The target is an Activator of Hsp90 ATPase 1 family protein from Pseudomonadota, and the sequence may be a single domain of it.

Target sequence: MTALYDGLQFKTPLEAQWAAFFDLAGWEWRVNPSPVGDWSPDLRVSFPCGHTECSGSHTLLVSVLPISNVEDFGTHPALSYSYSVPGTKADAGAVFGSSPTVTRWEMAHGAGGGLDDVTYWVENASALWTKAATLVS

The starting binder is an antibody Fv, a heavy chain variable domain (HC) paired with a light chain variable domain (LC).

Starting design, HC then LC: VH: EVQLVESGGGLVQPGGSLRLSCAASGYTFIVGYIHWVRQAPGKGLEWIGGIRVYTGGTIFSPKFKGRFTISADTSKNTAYLQMNSLRAEDTAVYYCAREVGTSRLAYWGQGTLVTVSS VL: DIQMTQSPSSLSASVGDRVTITCRASSSDDDDEYHWYQQKPGKAPKLLIYSASNLASGVPSRFSGSRSGTDFTLTISSLQPEDFATYYCQQDYLYPLALTFGQGTKVEIK

Co-folded model of the target and the binder:
Amino acid sequence: MTALYDGLQFKTPLEAQWAAFFDLAGWEWRVNPSPVGDWSPDLRVSFPCGHTECSGSHTLLVSVLPISNVEDFGTHPALSYSYSVPGTKADAGAVFGSSPTVTRWEMAHGAGGGLDDVTYWVENASALWTKAATLVS
Amino acid sequence: EVQLVESGGGLVQPGGSLRLSCAASGYTFIVGYIHWVRQAPGKGLEWIGGIRVYTGGTIFSPKFKGRFTISADTSKNTAYLQMNSLRAEDTAVYYCAREVGTSRLAYWGQGTLVTVSS
Amino acid sequence: DIQMTQSPSSLSASVGDRVTITCRASSSDDDDEYHWYQQKPGKAPKLLIYSASNLASGVPSRFSGSRSGTDFTLTISSLQPEDFATYYCQQDYLYPLALTFGQGTKVEIK
Repeated sequence: MTALYDGLQFKTPLEAQWAAFFDLAGWEWRVNPSPVGDWSPDLRVSFPCGHTECSGSHTLLVSVLPISNVEDFGTHPALSYSYSVPGTKADAGAVFGSSPTVTRWEMAHGAGGGLDDVTYWVENASALWTKAATLVS
Repeated sequence: EVQLVESGGGLVQPGGSLRLSCAASGYTFIVGYIHWVRQAPGKGLEWIGGIRVYTGGTIFSPKFKGRFTISADTSKNTAYLQMNSLRAEDTAVYYCAREVGTSRLAYWGQGTLVTVSS
Repeated sequence: DIQMTQSPSSLSASVGDRVTITCRASSSDDDDEYHWYQQKPGKAPKLLIYSASNLASGVPSRFSGSRSGTDFTLTISSLQPEDFATYYCQQDYLYPLALTFGQGTKVEIK
């Protein structure tokens, strides 16, 4: 089942809602980035980081999955790319599920790093997620 | 039918200021960017900058940063280009354009002429 | 500093001719997008091709676009009277978002 957002036809309503969410959060996004080995990400996203160690931004290659519990991501190929994605500028592979609280990646950030999710980076993520749904048709 | 209508162009003296308006209709105004592009007489297109309407965040070509500012008023569905310290080389037709999808400018206004002359 | 270089800067052609315009980006990466616009005198530009090869809504199939690395090509397979115009390529970057236009190619009646 496909959906329309911002003049693009997305493969699923969930992907379209993520694109709308990124616009509301001030993230930049692209659809259908190049494959990484056997893994084909759904989206490439970039967002600002104020730390000098981060070069001003972070970039993720994202698989969008209709999953409502972080533990159900399992061993998805995106999660094998922590701290870098070879041959790309991306900081990590990420999985984005059915809401901002069901997201996961691992990257360097500031002087450290570790596991991350959308709610760390986006204030009021739940409200923006609800608003994003209203922008998809 | 998406429509963008620029206004506010005219004759201005060097060193002057001018504010251009871009009235938008036919789509959800907070979705995505509005961009400003200019074209000097007989010349090509030149990107000035844009605004992500929902957040108010602006981006600029390095050439224009500091002299021009971009804003939007969601209650009026209107974007603005504030131009200061105008010079003769700023004489151009100024367009606003709506970005759709991944950074393509699918909708353009008719343009408004700014002439900087003493 | 991104530069988009179009060639030729102008050309003369007859109705029915095959026309090719090229554009070269000074650099690119996987998150850049590339678009083509048509502009007639006194009018705003009109989107023709987006993401290198996709036709915009309502654009005739005689227009096509392709990409090879940093080289981008717009082709008009059989030029029509309404195709005499100036054509611009555009590159954008994902982050921070930035747009750059080529200098334009004027297509004139021979």

Nothing here is measured: the structures are predicted, and every effect on binding is a computed call, drawn from how a structure prediction model scores the interface. Residues are counted sequentially along each chain, not by an antibody numbering scheme.

In the starting pose, HC covers the target's Asp6 and its helices. HC Arg52 forms salt bridges with target Asp23 and Glu28, HC Tyr54 lies against Leu24, Leu128 and Lys131, HC Tyr33 hydrogen-bonds to Glu28, and HC Arg98 pairs with Asp6. LC covers the neighboring strands. LC Asp31 and Asp92 form salt bridges with target Arg44 and Arg30, LC Asp29 pairs with Lys89, and LC Leu94 and Tyr95 pack across the stretch from Glu28 to Ser57.

The first candidate carries HC threonine 55 to isoleucine and LC aspartate 92 to asparagine. Thr55, in CDR-H2, only grazes the target around Asp23 to Gly26; Asp92, in CDR-L3, holds a salt bridge with target Arg30. Predicted affinity versus the incumbent: lower. The starting design stays. Ile55 still makes only light contact, and Asn92 keeps a hydrogen bond to Arg30 but not the charge pairing. Losing that negative charge beside an arginine is the likelier cost, though the two substitutions are not separated.

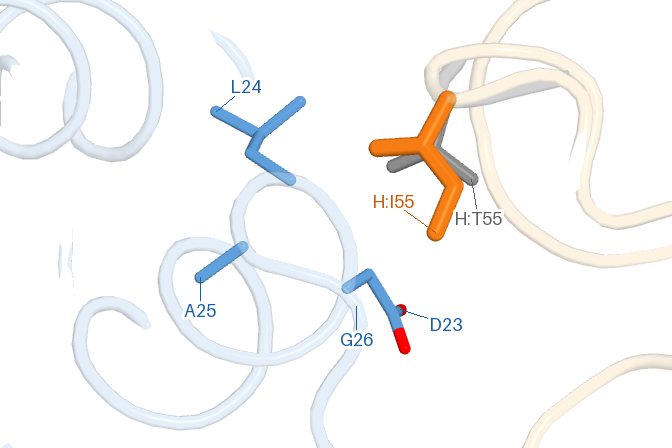
Close-up of HC threonine 55 to isoleucine, old side chain gray and new one orange, with target Asp23, Leu24, Ala25 and Gly26 in blue. Here and below, any dashes link polar atoms that lie close in one sampled model; some don't hold up in repeat predictions, and the text doesn't count them.

Next come HC arginine 104 to tyrosine and LC leucine 97 to proline. Arg104, in CDR-H3, reaches the backbone of target Gly7 with a hydrogen bond; Leu97, in CDR-L3, skims Glu28 and Arg30. This pair vs. the incumbent: predicted stronger. It becomes the incumbent. Tyr104 now lightly touches Leu8, Pro97 packs against Glu28, and HC Val100 settles on Gly7. The firmer contact at Pro97 may contribute, but the gain belongs to the pair.

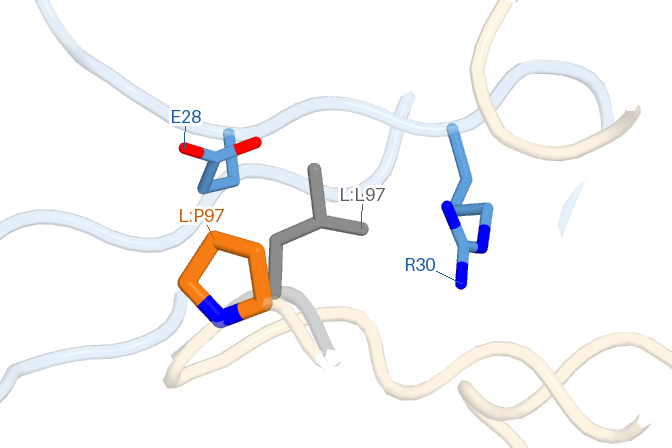
Close-up of LC leucine 97 to proline, with target Glu28 and Arg30.

The following candidate has four substitutions: HC serine 103 to glutamate, and LC aspartate 31 to proline, tyrosine 93 to valine and proline 97 to threonine. Ser103 and Tyr93 each brush Arg30, and Pro97 packs on Glu28. Asp31, in CDR-L1, does the most, with a salt bridge to Arg44 and a backbone hydrogen bond to Arg30. Carrying all four, the binder is probably a much weaker one than the incumbent, which stays. Glu103 packs on Arg30 and Thr97 hydrogen-bonds to Glu28, but Pro31 and Val93 have no steady contact. Proline cannot replace the charge of Asp31; still, neighboring LC Asp32 picks up a salt bridge with Arg44, so the contacts only partly explain so large a drop.

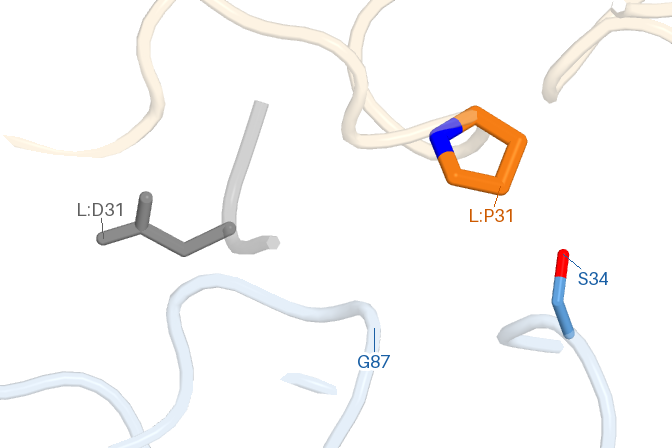
Close-up of LC aspartate 31 to proline, the old binder laid onto the new pose, with target Ser34 and Gly87.

Now HC glycine 101 to aspartate is paired with LC tyrosine 95 to tryptophan. Gly101, in CDR-H3, exchanges backbone hydrogen bonds with target Asp6. Tyr95, in CDR-L3, packs on Glu28, Ser46, Pro48 and Ser57. The double variant is predicted to bind far less strongly, and the incumbent is kept. Trp95 actually spreads over more of the target, adding Trp27 and Phe47. Asp101, however, puts a negative charge close to Asp6, and its backbone bonds to Val31 instead. Repulsion between the two acids is a plausible reason, although the tryptophan cannot be cleared.

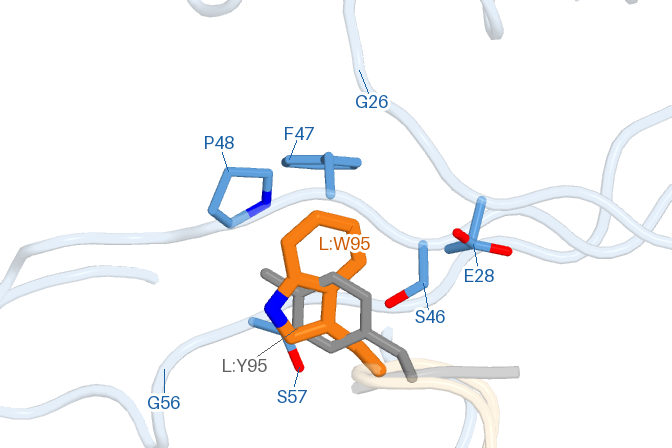
Close-up of LC tyrosine 95 to tryptophan, with target Gly26, Glu28, Ser46, Phe47, Pro48, Gly56 and Ser57.

Four substitutions follow: HC valine 31 to isoleucine, arginine 52 to proline and tyrosine 54 to asparagine, with LC aspartate 92 to leucine. Val31 packs on target Tyr5 and Asp6. Arg52 holds the salt bridges to Asp23 and Glu28 plus a hydrogen bond to the backbone of Trp27. Tyr54 covers Leu24, Leu128 and Lys131, and Asp92 pairs with Arg30. Introduced together, they are predicted to impair binding badly; the incumbent stands. The binder takes up a different pose, in which Pro52 and Asn54 have no steady contact, Leu92 grazes Arg30 and Ile31 packs on Asp23. Three of the four sites lose charge or aromatic surface, which probably leaves too little to hold the original pose.

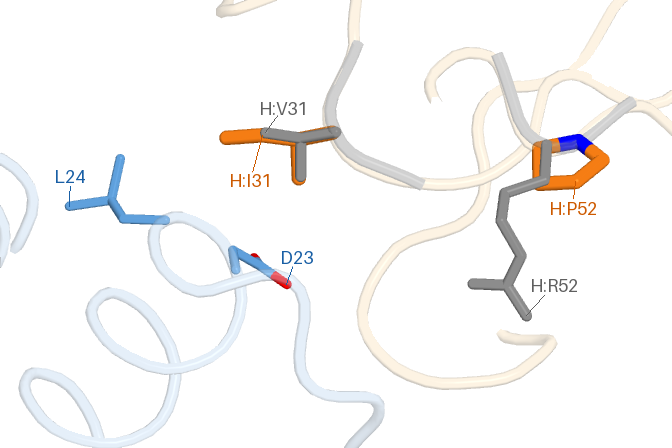
Close-up of HC arginine 52 to proline and valine 31 to isoleucine, the old binder laid onto the new pose, with target Asp23 and Leu24.

Two substitutions come next, HC glutamate 99 to glutamine and LC aspartate 92 to tyrosine. Glu99, in CDR-H3, sits at the edge of contact with Asp6, while Asp92 again has its salt bridge and a backbone hydrogen bond to Arg30. Predicted affinity versus the incumbent: lower, so no change is carried forward. Gln99 touches Asp6 as lightly as before. Tyr92 loses Arg30 and only brushes Glu28. LC Glu33 gains a salt bridge with Arg30, yet that does not appear to make up for the missing charge at 92.

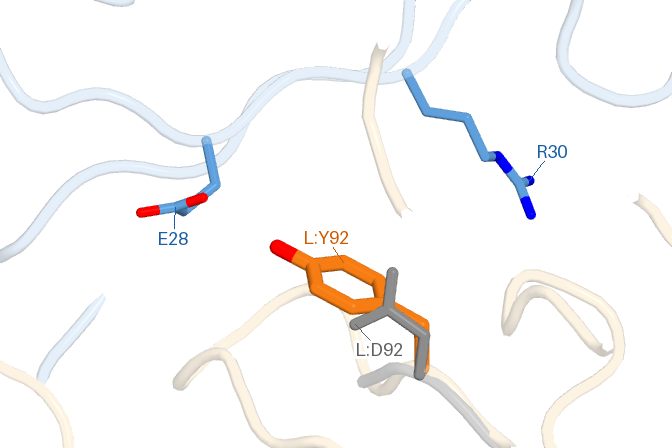
Close-up of LC aspartate 92 to tyrosine, with target Glu28 and Arg30.

The next candidate combines HC arginine 52 to phenylalanine and tyrosine 54 to serine with LC aspartate 31 to arginine and leucine 94 to isoleucine. The first three sites supply the contacts already described to Asp23 and Glu28, to the Leu24 patch and to Arg44. Leu94 packs on Glu28, Trp29, Arg30 and Arg44. The set vs. the incumbent: predicted much weaker. The incumbent remains. The model no longer settles on a placement, so there are no new contacts to read. One likely contributor is Arg31, which puts a positive charge where the target already presents Arg44.

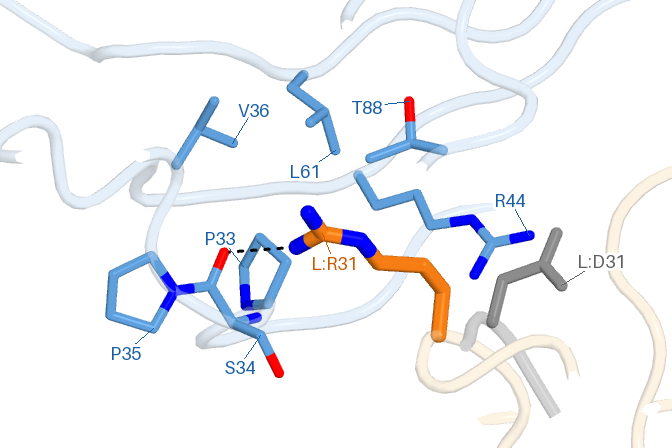
Close-up of LC aspartate 31 to arginine, with target Pro33, Ser34, Pro35, Val36, Arg44, Leu61 and Thr88.

Another four: HC isoleucine 30 to valine and glycine 101 to lysine, LC aspartate 29 to arginine and tyrosine 93 to aspartate. Ile30 skims Lys131 and Leu135, Gly101 has its backbone bonds to Asp6, Asp29 forms a salt bridge with Lys89, and Tyr93 brushes Arg30. Carrying these, the binder is probably weaker than the incumbent, which stays in place. Lys101 packs on Leu8 and Trp29 but gives up the bonds to Asp6; Val30 and Arg29 have no steady contact, and Asp93 still only brushes Arg30. LC Asp30 gains a salt bridge with Arg44. Arginine facing Lys89 is a charge mismatch and may be part of the loss.

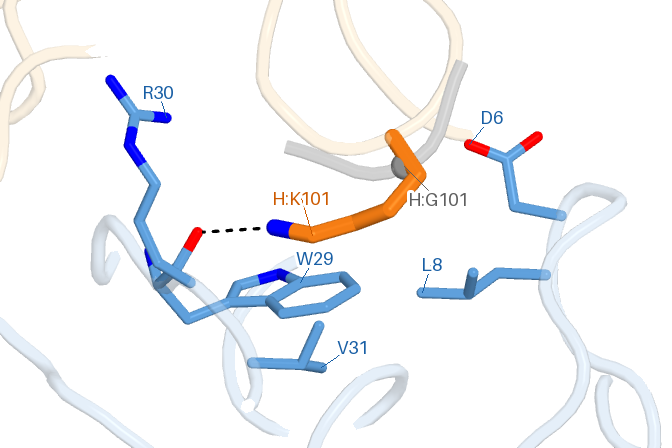
Close-up of HC glycine 101 to lysine, with target Asp6, Leu8, Trp29, Arg30 and Val31.

Four HC substitutions arrive together: isoleucine 30 to asparagine, tyrosine 54 to phenylalanine, glycine 101 to lysine and threonine 102 to serine. Thr102, in CDR-H3, packs on Trp29 and Arg30 and has a backbone hydrogen bond to Arg30; the other three have the roles given above. This variant is expected to bind less strongly, and the incumbent holds. Phe54 keeps all of Tyr54's packing. Asn30 makes no steady contact, and Ser102 shifts to Gly7 and Leu8. Lys101 packs on Asp6 and Trp29 but lies close to Arg30, a like charge that may offset what it gains.

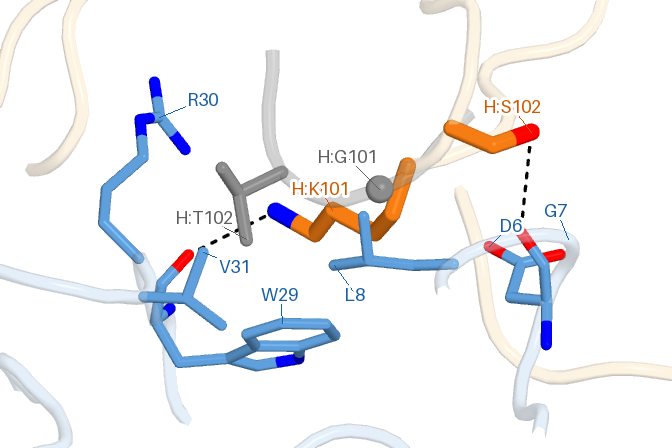
Close-up of HC glycine 101 to lysine and threonine 102 to serine, with target Asp6, Gly7, Leu8, Trp29, Arg30 and Val31.

Here HC isoleucine 30 to phenylalanine and threonine 102 to glutamate join LC aspartate 92 to alanine and proline 97 to leucine. Before the change, Ile30 grazes Lys131 and Leu135, Thr102 and Asp92 both engage Arg30, and Pro97 packs on Glu28. Introduced into the incumbent, the set is predicted to impair binding, and it is set aside. Phe30 does gain packing on Leu24, Lys131 and Leu135, and Glu102 packs on Arg30 and Val31. Against that, Ala92 and Leu97 make only light contact, and Gly101 loses its backbone bonds to Asp6. The uncharged alanine beside Arg30 is a probable part of the cost.

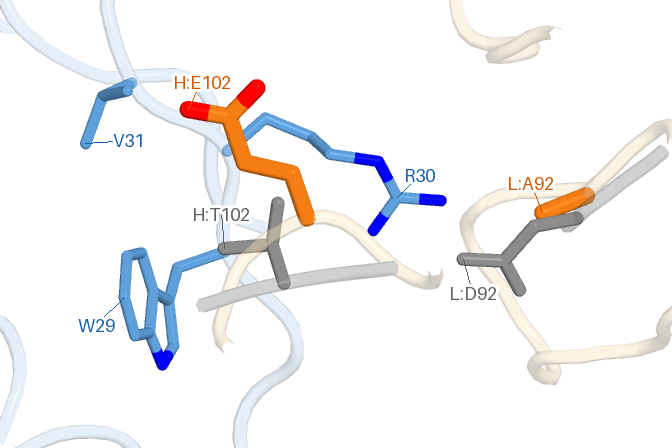
Close-up of HC threonine 102 to glutamate and LC aspartate 92 to alanine, with target Trp29, Arg30 and Val31.

Two substitutions now: HC threonine 102 to glycine and LC leucine 94 to phenylalanine. Thr102 packs on Trp29 and Arg30; Leu94 covers Glu28, Trp29, Arg30 and Arg44. Predicted affinity versus the incumbent: higher. This pair is carried forward. Gly102 gives up the side-chain packing and makes a backbone hydrogen bond to Asp6. Phe94 keeps every contact of the leucine and extends to Val45 and Ser46. The broader aromatic surface is a reasonable explanation, though glycine 102 may share in it.

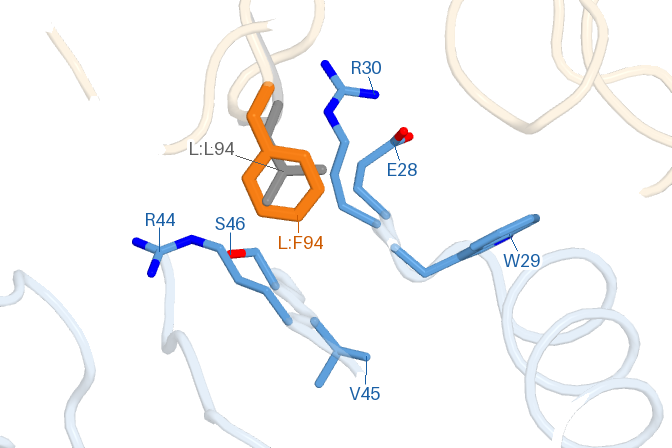
Close-up of LC leucine 94 to phenylalanine, with target Glu28, Trp29, Arg30, Arg44, Val45 and Ser46.

On that background come HC glycine 57 to asparagine and glutamate 99 to asparagine, with LC tyrosine 93 to valine and phenylalanine 94 to tyrosine. Gly57 has no steady contact, Glu99 and Tyr93 only brush Asp6 and Arg30, and Phe94 packs from Glu28 to Ser46. The four vs. the incumbent: predicted stronger, and they become the incumbent. The first three sites touch the target no more than before. Tyr94 keeps most of the packing, and its side chain adds hydrogen bonds to the backbone of Glu28 and Ser46 and to Ser46 itself. A ring with a polar hydroxyl suits this mixed surface, which probably helps; the set as a whole earns the gain.

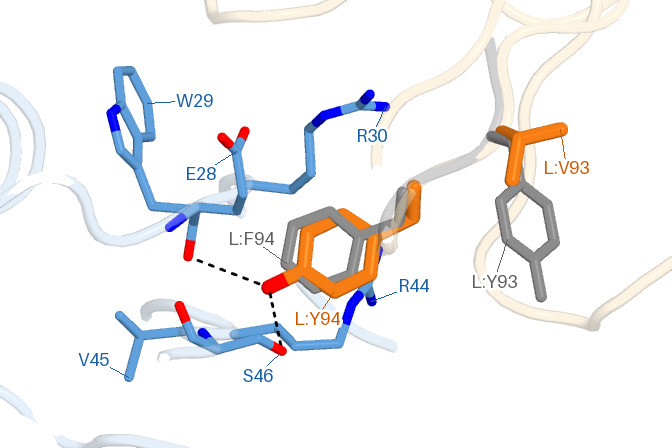
Close-up of LC phenylalanine 94 to tyrosine and tyrosine 93 to valine, with target Glu28, Trp29, Arg30, Arg44, Val45 and Ser46.

The next four are all in HC: valine 31 to isoleucine, tyrosine 33 to aspartate, tyrosine 54 to methionine and glycine 102 to alanine. Val31 packs on Tyr5 and Asp6, Tyr33 packs on and hydrogen-bonds to Glu28, Tyr54 covers the Leu24 patch, and Gly102 has a backbone hydrogen bond to Arg30. Carrying them, the binder is probably far weaker than the incumbent, which is retained. The pose shifts: Ile31 moves to Asp23 and Leu24, Met54 to Gly26, and Arg52 loses its salt bridge with Asp23. Ala102 bonds through its backbone to Trp29. Asp33 has no steady contact, as might be expected of an acid offered to Glu28.

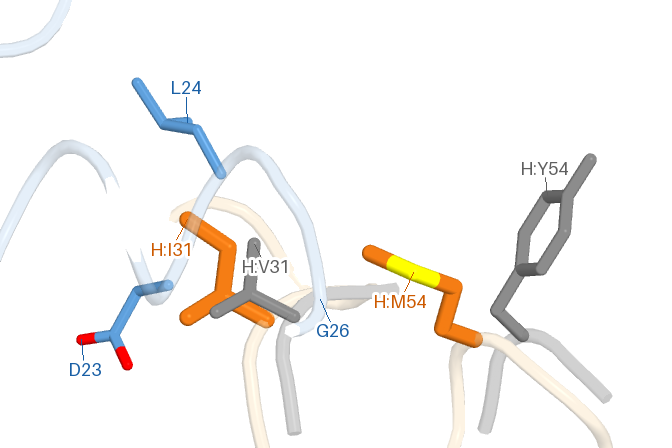
Close-up of HC tyrosine 54 to methionine and valine 31 to isoleucine, the old binder laid onto the new pose, with target Asp23, Leu24 and Gly26.

Another candidate has HC arginine 52 to glycine and LC tyrosine 94 to arginine. Arg52 still holds Asp23, Glu28 and the backbone of Trp27, and Tyr94 has the packing and hydrogen bonds just described. The double variant is predicted to bind far less strongly, and the incumbent stays. No reliable placement comes back, so the new contacts cannot be read. Glycine removes the positive charge that faces Asp23 and Glu28, while Arg94 brings one toward Arg30 and Arg44; either could be responsible.

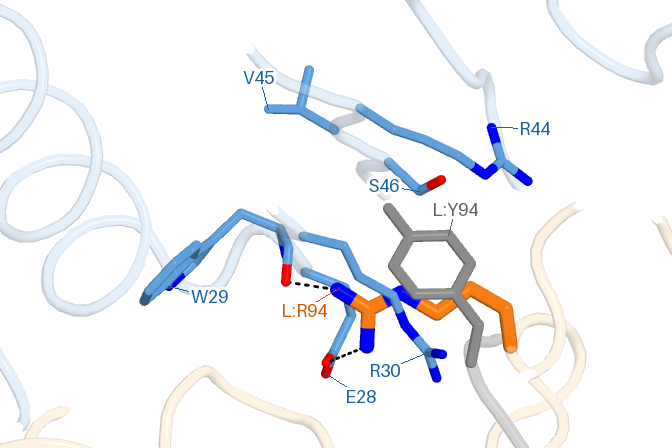
Close-up of LC tyrosine 94 to arginine, with target Glu28, Trp29, Arg30, Arg44, Val45 and Ser46.

The best design overall is therefore the incumbent set by the asparagine 57, asparagine 99, valine 93 and tyrosine 94 candidate. It is predicted to bind far more strongly than the starting design, with a confidently placed interface.

Final design, HC then LC: VH: EVQLVESGGGLVQPGGSLRLSCAASGYTFIVGYIHWVRQAPGKGLEWIGGIRVYTGNTIFSPKFKGRFTISADTSKNTAYLQMNSLRAEDTAVYYCARNVGGSYLAYWGQGTLVTVSS VL: DIQMTQSPSSLSASVGDRVTITCRASSSDDDDEYHWYQQKPGKAPKLLIYSASNLASGVPSRFSGSRSGTDFTLTISSLQPEDFATYYCQQDVYYPPALTFGQGTKVEIK

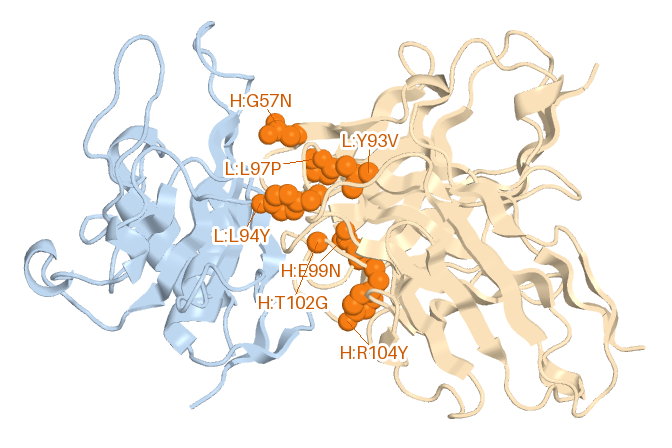
The whole final complex, target pale blue and binder pale orange, with the side chains that differ from the start as orange spheres.

What the predictions favor is a binder that matches this target's charges and covers its greasy and mixed patches with aromatic rings. At HC 52 they favor arginine, facing Asp23 and Glu28; proline, phenylalanine and glycine all appear in heavily losing sets. At HC 54 an aromatic ring suits Leu24, Leu128 and Lys131: phenylalanine preserves the packing, while asparagine, serine and methionine do not keep it. HC 33 favors tyrosine against Glu28, and an acid there looks unwise.

On LC, aspartates at 29, 31 and 92 answer Lys89, Arg44 and Arg30. Asparagine, leucine, tyrosine and alanine at 92 all fall in losing sets, as do proline and arginine at 31. LC 94 favors a broad aromatic, with tyrosine adding hydrogen bonds, and arginine there is best avoided. Proline at LC 97 packs on Glu28 better than leucine does.

In CDR-H3, glycine at 101 keeps backbone bonds to Asp6, and neither aspartate nor lysine improves on it. Glycine at 102 is also favored, though never tested alone. Nearly every lesson comes from substitutions made together, so each is a lean rather than a proof, and HC 57, HC 99 and LC 93 remain unexplained by their contacts.